Client: The target is a DUF4440 domain-containing protein from Actinomycetes, possibly just one domain of it. What site does my 67-residue minibinder face?

Target sequence: MSTTHPDDAEIRSVYAEYLAGWNARSGARISAVLTDDGDVIGFDGSAAHGRLQIAADMRRLFADHQTPAYVGVVRSVRTVAEDVAVVHAVAGMVDVGSDRLDPALHAVHTAVVVKDGRRWKISVLTATPARYHGRPAAVAALTAELEAAR

Starting binder: MSEEDYRSPEEAEYRYGELLKRKGRNPESVFIALRMIGSPRYALRVLADAVKKGLVTPEEVAELFRR

The predicted pose of the binder on its target:
């Protein structure tokens, strides 16, 4: 059994706050948990680079489009160094006008988080689509896990 | 109707960006949305909303895909 980082709760909270910022449609809240040079890599493999650019991108997105809401569950926090951890989470989205998760939007999130002064922040967040090719039971189990966290 | 009668999704996406520019609109928010929300249903919603708002016509949308 691995040892829990002393800052485990703060590290988990940084990831949760990223999702909360998205759900509040707040570029400011999203950017507040990113390092200045942070990266977000999306479903199509393209990346947004830099806290200020990501804040601007999110404000433009939220101004122009309705957006689905995140549900996320942190599965593990792995200590890499005293000031570096990897968060593995699963995430899904509830589409606009729906009360149901969309399994096509399920993802595994990997977040590299670093201690920036006194605060933990996301240095890299990447989303891998959770397709589970040929394994519909795995998709159903993931949907159930996310539904339980709503 | 065969795949040979239609452009690829990637070509259609490029052409949609060019269409929006011709209409005096910045396509960047659409591409940010596609980066962050990777659902075919959401992409269709974006197009449907653009038609509903009169930003593009159904004929213009069809032309994105026709060779």
């Amino acid at each position: 059994m691995s040892t829990t980082h002393p800052d485990d709760a703060e590290i988990r909270s940084v990831y949760a706050e990223y999702l909360a910022g998205w759900n509040a449609r707040s570029g400011a809240r999203i950017s507040a948990v990113l390092t200045d040079d942070g990266d977000v890599i999306g479903f199509d493999g393209s990346a947004a680079h830099g806290r200020l650019q990501i804040a601007a991108d999110m404000r433009r997105l939220f101004a122009d489009h309705q957006t689905p809401a995140y549900v996320g569950v942190v599965r593990s926090v792995r200590t890499v160094a005293e000031d570096v951890a990897v968060v593995h989470a699963v995430a899904g989205m509830v589409d606009v006008g729906s009360d149901r998760l969309d399994p096509a939007l399920h993802a595994v999130h990997t977040a590299v988080v670093v201690k920036d002064g006194r605060r933990w922040k996301i240095s890299v967040l990447t989303a891998t689509p959770a397709r589970y090719h040929g394994r519909p039971a795995a998709v159903a189990a993931l949907t159930a896990e996310l539904e339980a966290a709503r | 109707m065969s795949e040979e009668d239609y452009r690829s999704p990637e070509e259609a996406e490029y052409r949609y960006g060019e269409l929006l520019k011709r209409k005096g609109r910045n396509p960047e928010s659409v591409f940010i949305a596609l980066r962050m929300i990777g659902s075919p249903r959401y992409a269709l919603r974006v197009l449907a909303d653009a038609v509903k708002k009169g930003l593009v016509t159904p004929e213009e949308v069809a032309e994105l895909f026709r060779r």

Consultant: The site combines helices, strands and loops. The target's Trp22, Val40, Met58, Leu61, Pro68 and Leu105 offer nonpolar surface, alongside its charged Asp57, Arg60, Asp64, Asp95 and Asp102. The binder meets them with its second helix, the following loop and its third helix. All structures and outcomes here are computed, not measured. Each variant mutates the incumbent, the best binder so far, and is compared with it.

Client: Does the I37V variant outperform the starting design at binding?

Consultant: No, they are predicted to perform alike, so Ile37 stays. This binder loop residue rests against the target's Trp22, Thr67, Pro68 and Leu105. Valine keeps the branched shape with one carbon fewer, which may be tolerable, but the variant cannot be placed reliably enough to read its contacts.

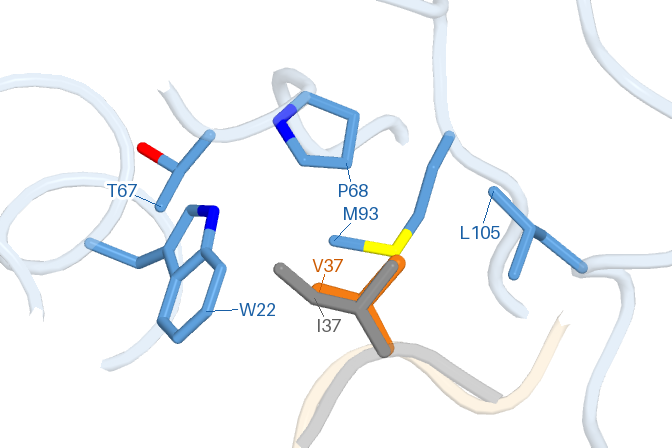
I37V near target Trp22, Pro68 and Leu105, with the old side chain gray, the new one orange and target residues blue. Dashes in these pictures mark polar contacts in a single prediction; the text follows the consensus of the predictions, so the two can differ.

Client: True or false: compared with the incumbent, I32E/R45F changes binding very little.

Consultant: False; predicted binding deteriorates. Binder Ile32 lies against target Asp57 and Leu61, while binder Arg45 forms a salt bridge with target Asp95. The new arrangement is uncertain. Glutamate could repel Asp57, and phenylalanine cannot pair with an acid, so either mutation might be responsible.

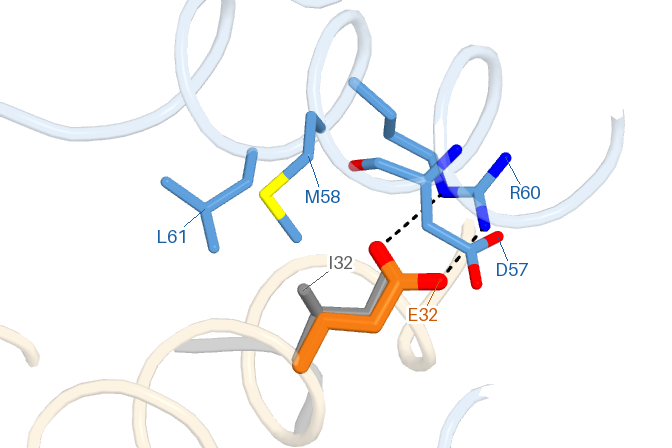
I32E beside target Asp57, Met58, Arg60 and Leu61.

Client: How would E28S change the binder's engagement with the target?

Consultant: It strengthens predicted engagement, and this variant becomes the incumbent. Glu28, on the binder's second helix, touches target Arg60 but sits near the like-charged Asp57. Serine hydrogen-bonds to Arg60 and plausibly relieves that repulsion. The gain comes even though binder Arg35 loses its bonds to target Ser46 and Asp57, and binder Met36 loses contact with target Val40.

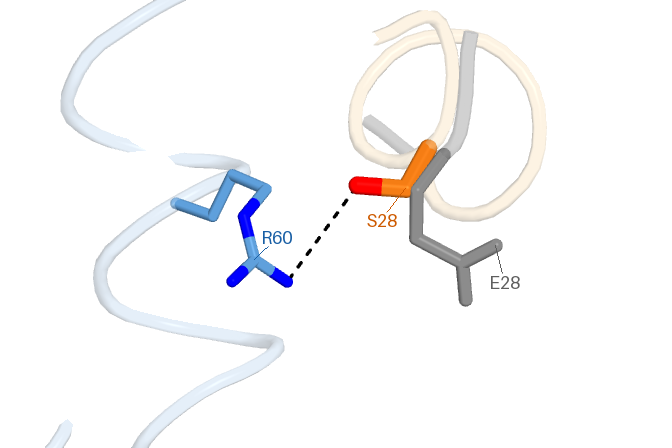
E28S next to target Arg60.

Client: Does M36Y improve binding to the target?

Consultant: No, it makes predicted binding far worse. Met36, also on the binder's second helix, nestles against target Trp22 and Met58. Tyrosine is bulkier and less flexible, and this incumbent may not accommodate it, though there is no dependable bound structure to show why.

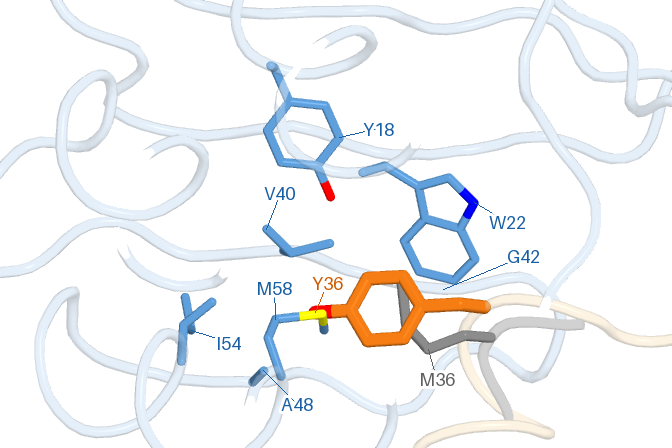
M36Y among target Tyr18, Trp22, Val40 and Met58.

Client: Assuming the I32T/M36Y variant were built, would it beat the incumbent at binding?

Consultant: Probably not; it is expected to fall far short. Alongside the tyrosine, it puts a smaller, more polar residue where binder Ile32 meets target Asp57 and Leu61. Its contacts are unresolved, but threonine evidently does not rescue M36Y.

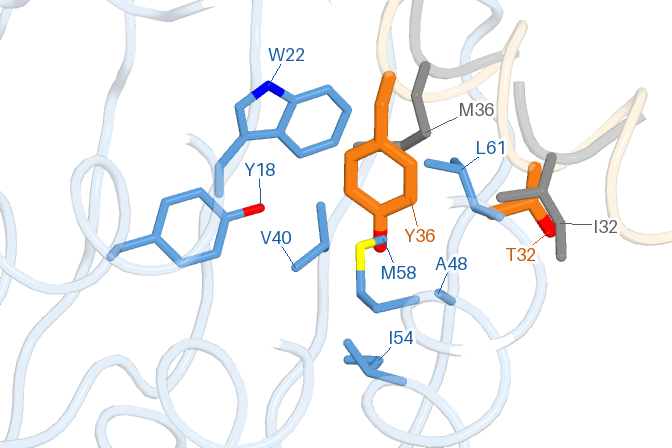
M36Y and I32T with target Trp22, Met58 and Leu61.

Client: Does the I37W variant outperform the incumbent at binding?

Consultant: No, it is predicted to underperform by a wide margin. Binder Ile37 fits among target Trp22, Thr67, Pro68 and Leu105. Tryptophan is also hydrophobic, but its double ring may be too large for that space. This is an inference, since the variant's placement is unclear.

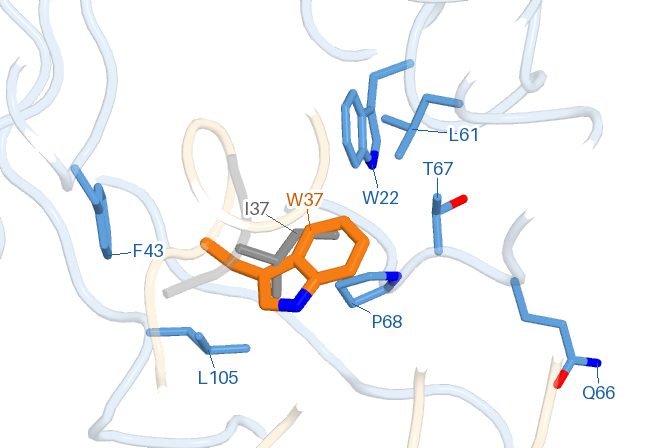
I37W amid target Trp22, Thr67, Pro68 and Leu105.

Client: True or false: compared with the incumbent, R35L changes binding very little.

Consultant: False; modelled binding deteriorates. In this incumbent, binder Arg35 touches target Asp44 and makes a backbone-to-backbone hydrogen bond with target Phe43. Leucine could in principle keep that bond, so losing a long, positive side chain near an acid may be what matters. Where leucine would sit is uncertain.

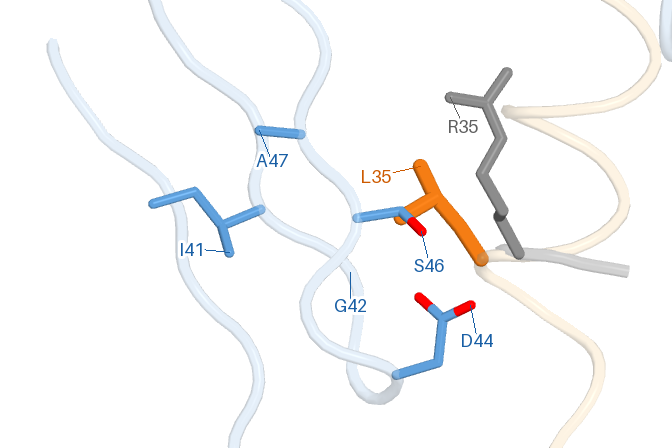
R35L by target Asp44, Ser46 and Ala47.

Client: How would I32K/K53R change engagement with the target?

Consultant: It greatly weakens predicted engagement, and no clear binding mode emerges. Lysine puts a charge where binder Ile32 covers target Leu61, which may cost more than any attraction to target Asp57 repays. Binder Lys53 hydrogen-bonds to the backbone of target Asp64, and arginine might disturb that. The two effects cannot be separated.

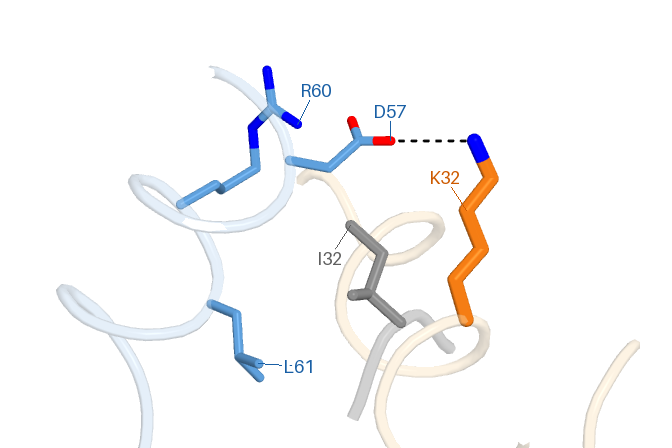
I32K facing target Asp57, Arg60 and Leu61.

Client: Does I37L/K53R improve binding?

Consultant: No, computed binding is much worse, with no trustworthy picture of the new contacts. Leucine matches binder Ile37 in size but branches differently, so it may fit poorly against target Trp22 and Pro68. However, this variant shares K53R with the previous one, so leucine cannot take the blame alone.

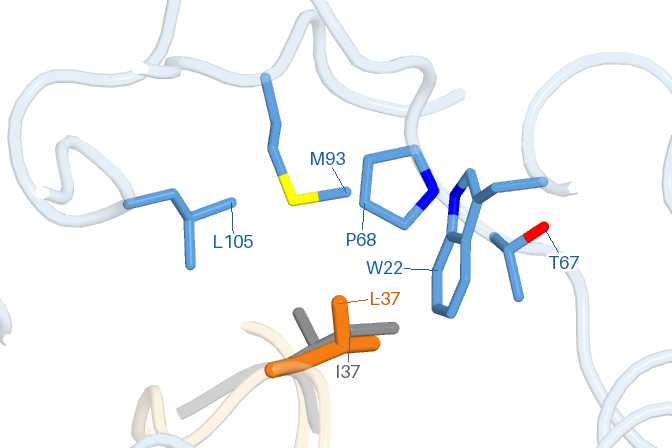
I37L near target Trp22, Pro68, Met93 and Leu105.

Client: If I32Y/V46S were built, would it beat the incumbent?

Consultant: Probably not; it should fall far short, according to the predictions. Tyrosine may crowd the spot binder Ile32 occupies beside target Asp57 and Leu61. Binder Val46 only grazes target His65, though serine could also alter how the third helix packs within the binder. The complex is too uncertain to test either idea.

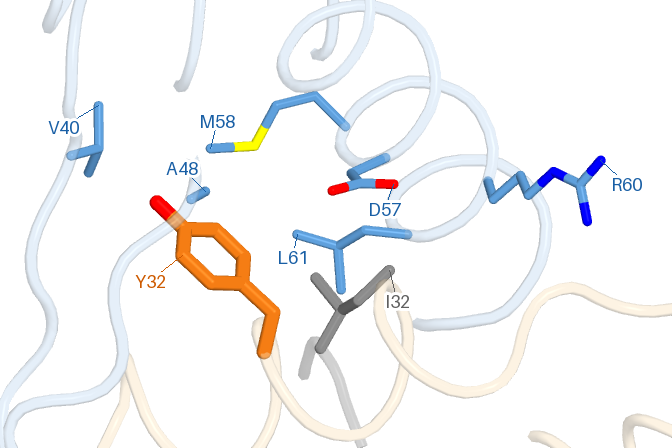
I32Y alongside target Asp57, Met58 and Leu61.

Client: Does the S29M/R35N variant outperform the incumbent?

Consultant: No, it is predicted to underperform badly. Binder Ser29 tucks against target Arg60 and Asp64 and hydrogen-bonds to Asp64 and His65. Methionine adds bulk and removes the hydroxyl, while asparagine lacks the reach and charge of binder Arg35 near target Asp44. Either could hurt, and the variant has no reliable geometry to tell which.

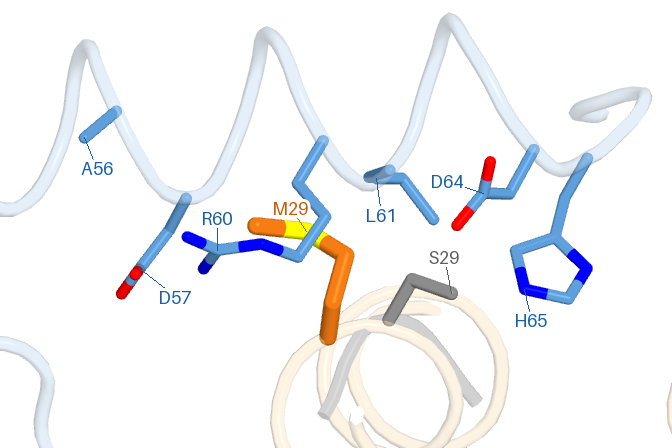
S29M, laid onto the earlier design's pose, near target Arg60, Asp64 and His65.

Client: True or false: compared with the incumbent, R15A/M36Y changes binding very little.

Consultant: False; predicted binding improves greatly, and both mutations join E28S in the incumbent. Binder Tyr36 keeps methionine's contacts with target Trp22 and Met58 and also reaches Val40. Binder Arg35 regains its hydrogen bond to target Ser46 and settles against Ser46 and Ala47.

M36Y alone fares far worse on the same incumbent, so R15A makes the difference when tyrosine is present. Yet position 15, on the binder's first helix, has no lasting target contact as either residue. The effect may pass through the binder's own fold, but the contacts don't explain it, and R15A is untested by itself.

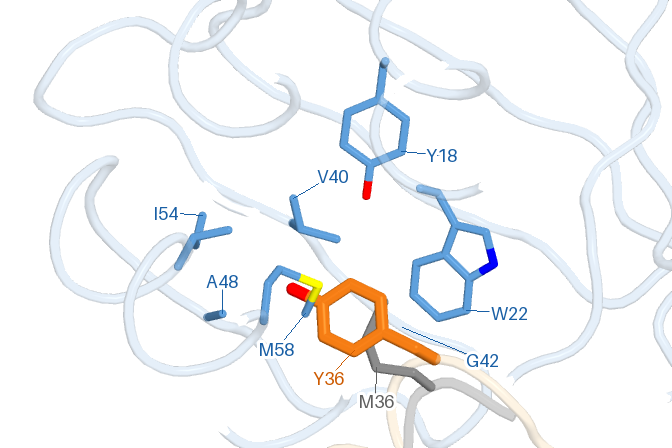
M36Y surrounded by target Trp22, Val40, Ile54 and Met58.

Client: How would R35M/R41F change engagement?

Consultant: It sharply weakens modelled engagement. Besides its backbone bond, binder Arg35 now runs along target Ser46, Ala47 and Ala48, hydrogen-bonds to Ser46 and pairs with Asp57. Binder Arg41 pairs with target Asp102. The variant's position is doubtful, but neither nonpolar replacement can form a salt bridge, which probably contributes.

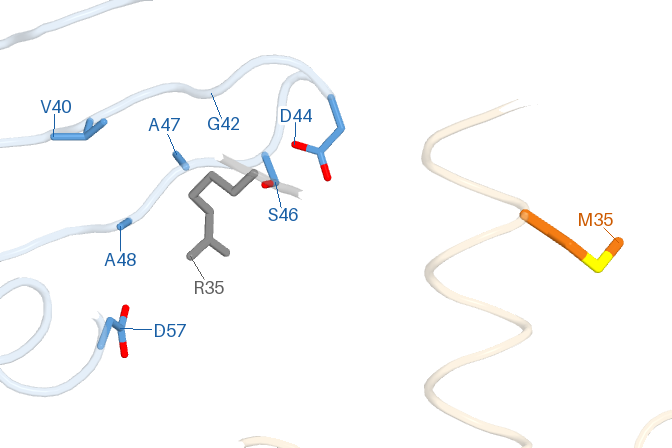
R35M, superimposed on the earlier design's pose, with target Ser46, Ala47, Ala48 and Asp57.

Client: Does I37F improve binding?

Consultant: No, it makes predicted binding far worse. Phenylalanine still touches target Trp22, Thr67 and Pro68, but trades Leu105 for Leu61, and binder Ser39 loses its hydrogen bond to target Asp102. Together with I37W, this suggests that an aromatic ring is too bulky for the loop to sit well.

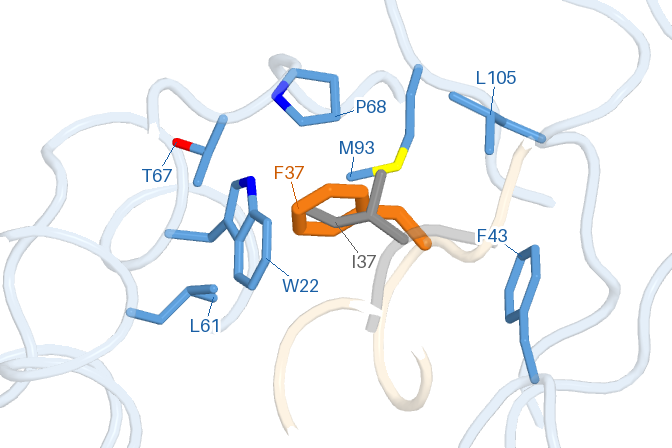
I37F among target Trp22, Leu61, Pro68 and Leu105.

Client: Assuming E13L/V56I were built, would it beat the incumbent at binding?

Consultant: Most likely, yes; it is predicted to bind better, and both mutations carry forward. Neither binder position, 13 in the first helix or 56 in a loop, steadily touches the target before or after. Binder Arg41 even loses its salt bridge to target Asp102, and binder Val46 its contact with target His65. Leucine's liking for helices or fuller internal packing by isoleucine might help, but the interface doesn't explain the gain, and neither mutation is isolated.

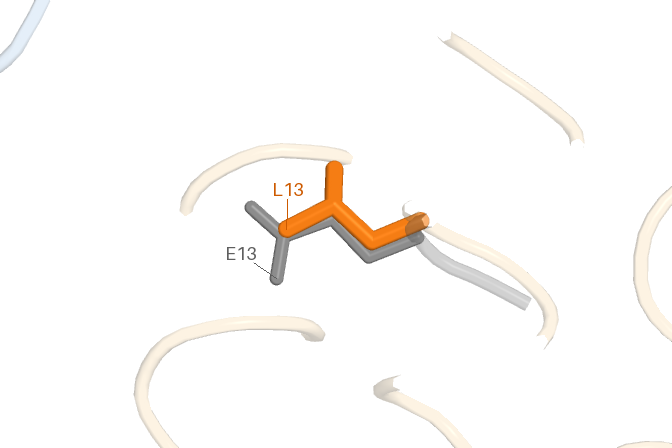
E13L, with no target residue close enough to be drawn.

Client: Does the S39L/R45Y variant outperform the incumbent?

Consultant: No, it underperforms heavily in the predictions. Binder Ser39 hydrogen-bonds to target Asp102 and lies against Ala104 and Leu105, whereas leucine merely brushes the last two. Binder Arg45 pairs with target Asp95 and bonds to the backbone of Val96; tyrosine gives up both links and leans on target Gln66 and Val96. Binder Ile37 also loses target Leu105. Although binder Arg41 regains target Asp102, that apparently cannot make up for the losses.

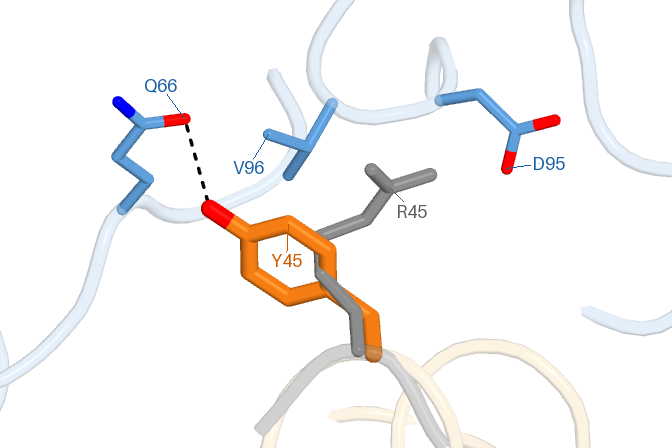
R45Y beside target Gln66, Asp95 and Val96.

Client: True or false: compared with the incumbent, N26W/Y36W changes binding very little.

Consultant: False; computed binding deteriorates. Binder Trp36 keeps target Trp22, Val40 and Met58 and adds Ile54, while binder position 26 loses its faint touch on target Arg60. Binder Ile32, Arg41 and Val46 gain contacts with target Arg60, Asp102 and His65, respectively, but binder Arg35 loses its salt bridge to target Asp57. That loss may outweigh the additions, and either tryptophan could be the cause.

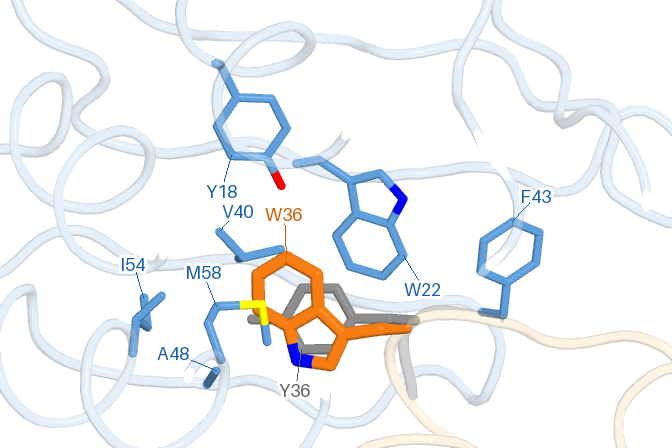
Y36W with target Trp22, Val40, Ile54 and Met58.

Client: Which design comes out best overall?

Consultant: The one carrying E13L/R15A/E28S/M36Y/V56I. It is predicted to bind far better than the start, and its interface is modelled with confidence.

Final binder: MSEEDYRSPEEALYAYGELLKRKGRNPSSVFIALRYIGSPRYALRVLADAVKKGLITPEEVAELFRR

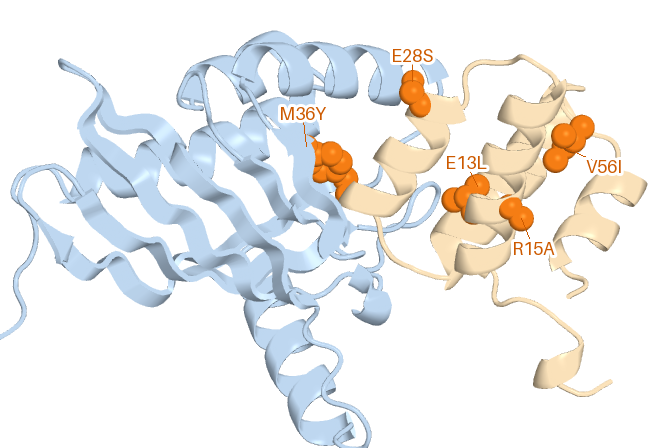
The whole final complex, with the target pale blue, the binder pale orange and side chains that differ from the start as orange spheres.

Client: So what does this target want from a binder?

Consultant: The predictions favor a closely fitted hydrophobic center: binder Ile32 against target Leu61, binder Tyr36 against target Trp22, Val40 and Met58, and binder Ile37 against target Trp22, Pro68 and Leu105. Valine does about as well at 37 in the starting design. Tyrosine at 36 pays off only together with R15A, which, like E13L/V56I, shows that positions away from the interface can matter.

Around that center, they favor polar residues suited to an acidic rim. Small serines at binder positions 28, 29 and 39 hydrogen-bond to target Arg60, to Asp64 and His65, and to Asp102, respectively. Binder Arg35 pairs with target Asp57, and binder Arg41 and Arg45 with target Asp95. Binder Arg35, Tyr42 and Lys53 also bond to the target's backbone at Phe43, Gln66 and Asp64.

The predictions argue against aromatic rings at binder position 37, an acid near target Asp57, and replacing binder Arg35. More tentatively, because those mutations come in pairs, they discourage polar or bulky residues at binder position 32 and hydrophobic replacements for the binder's Ser29, Ser39, Arg41 and Arg45.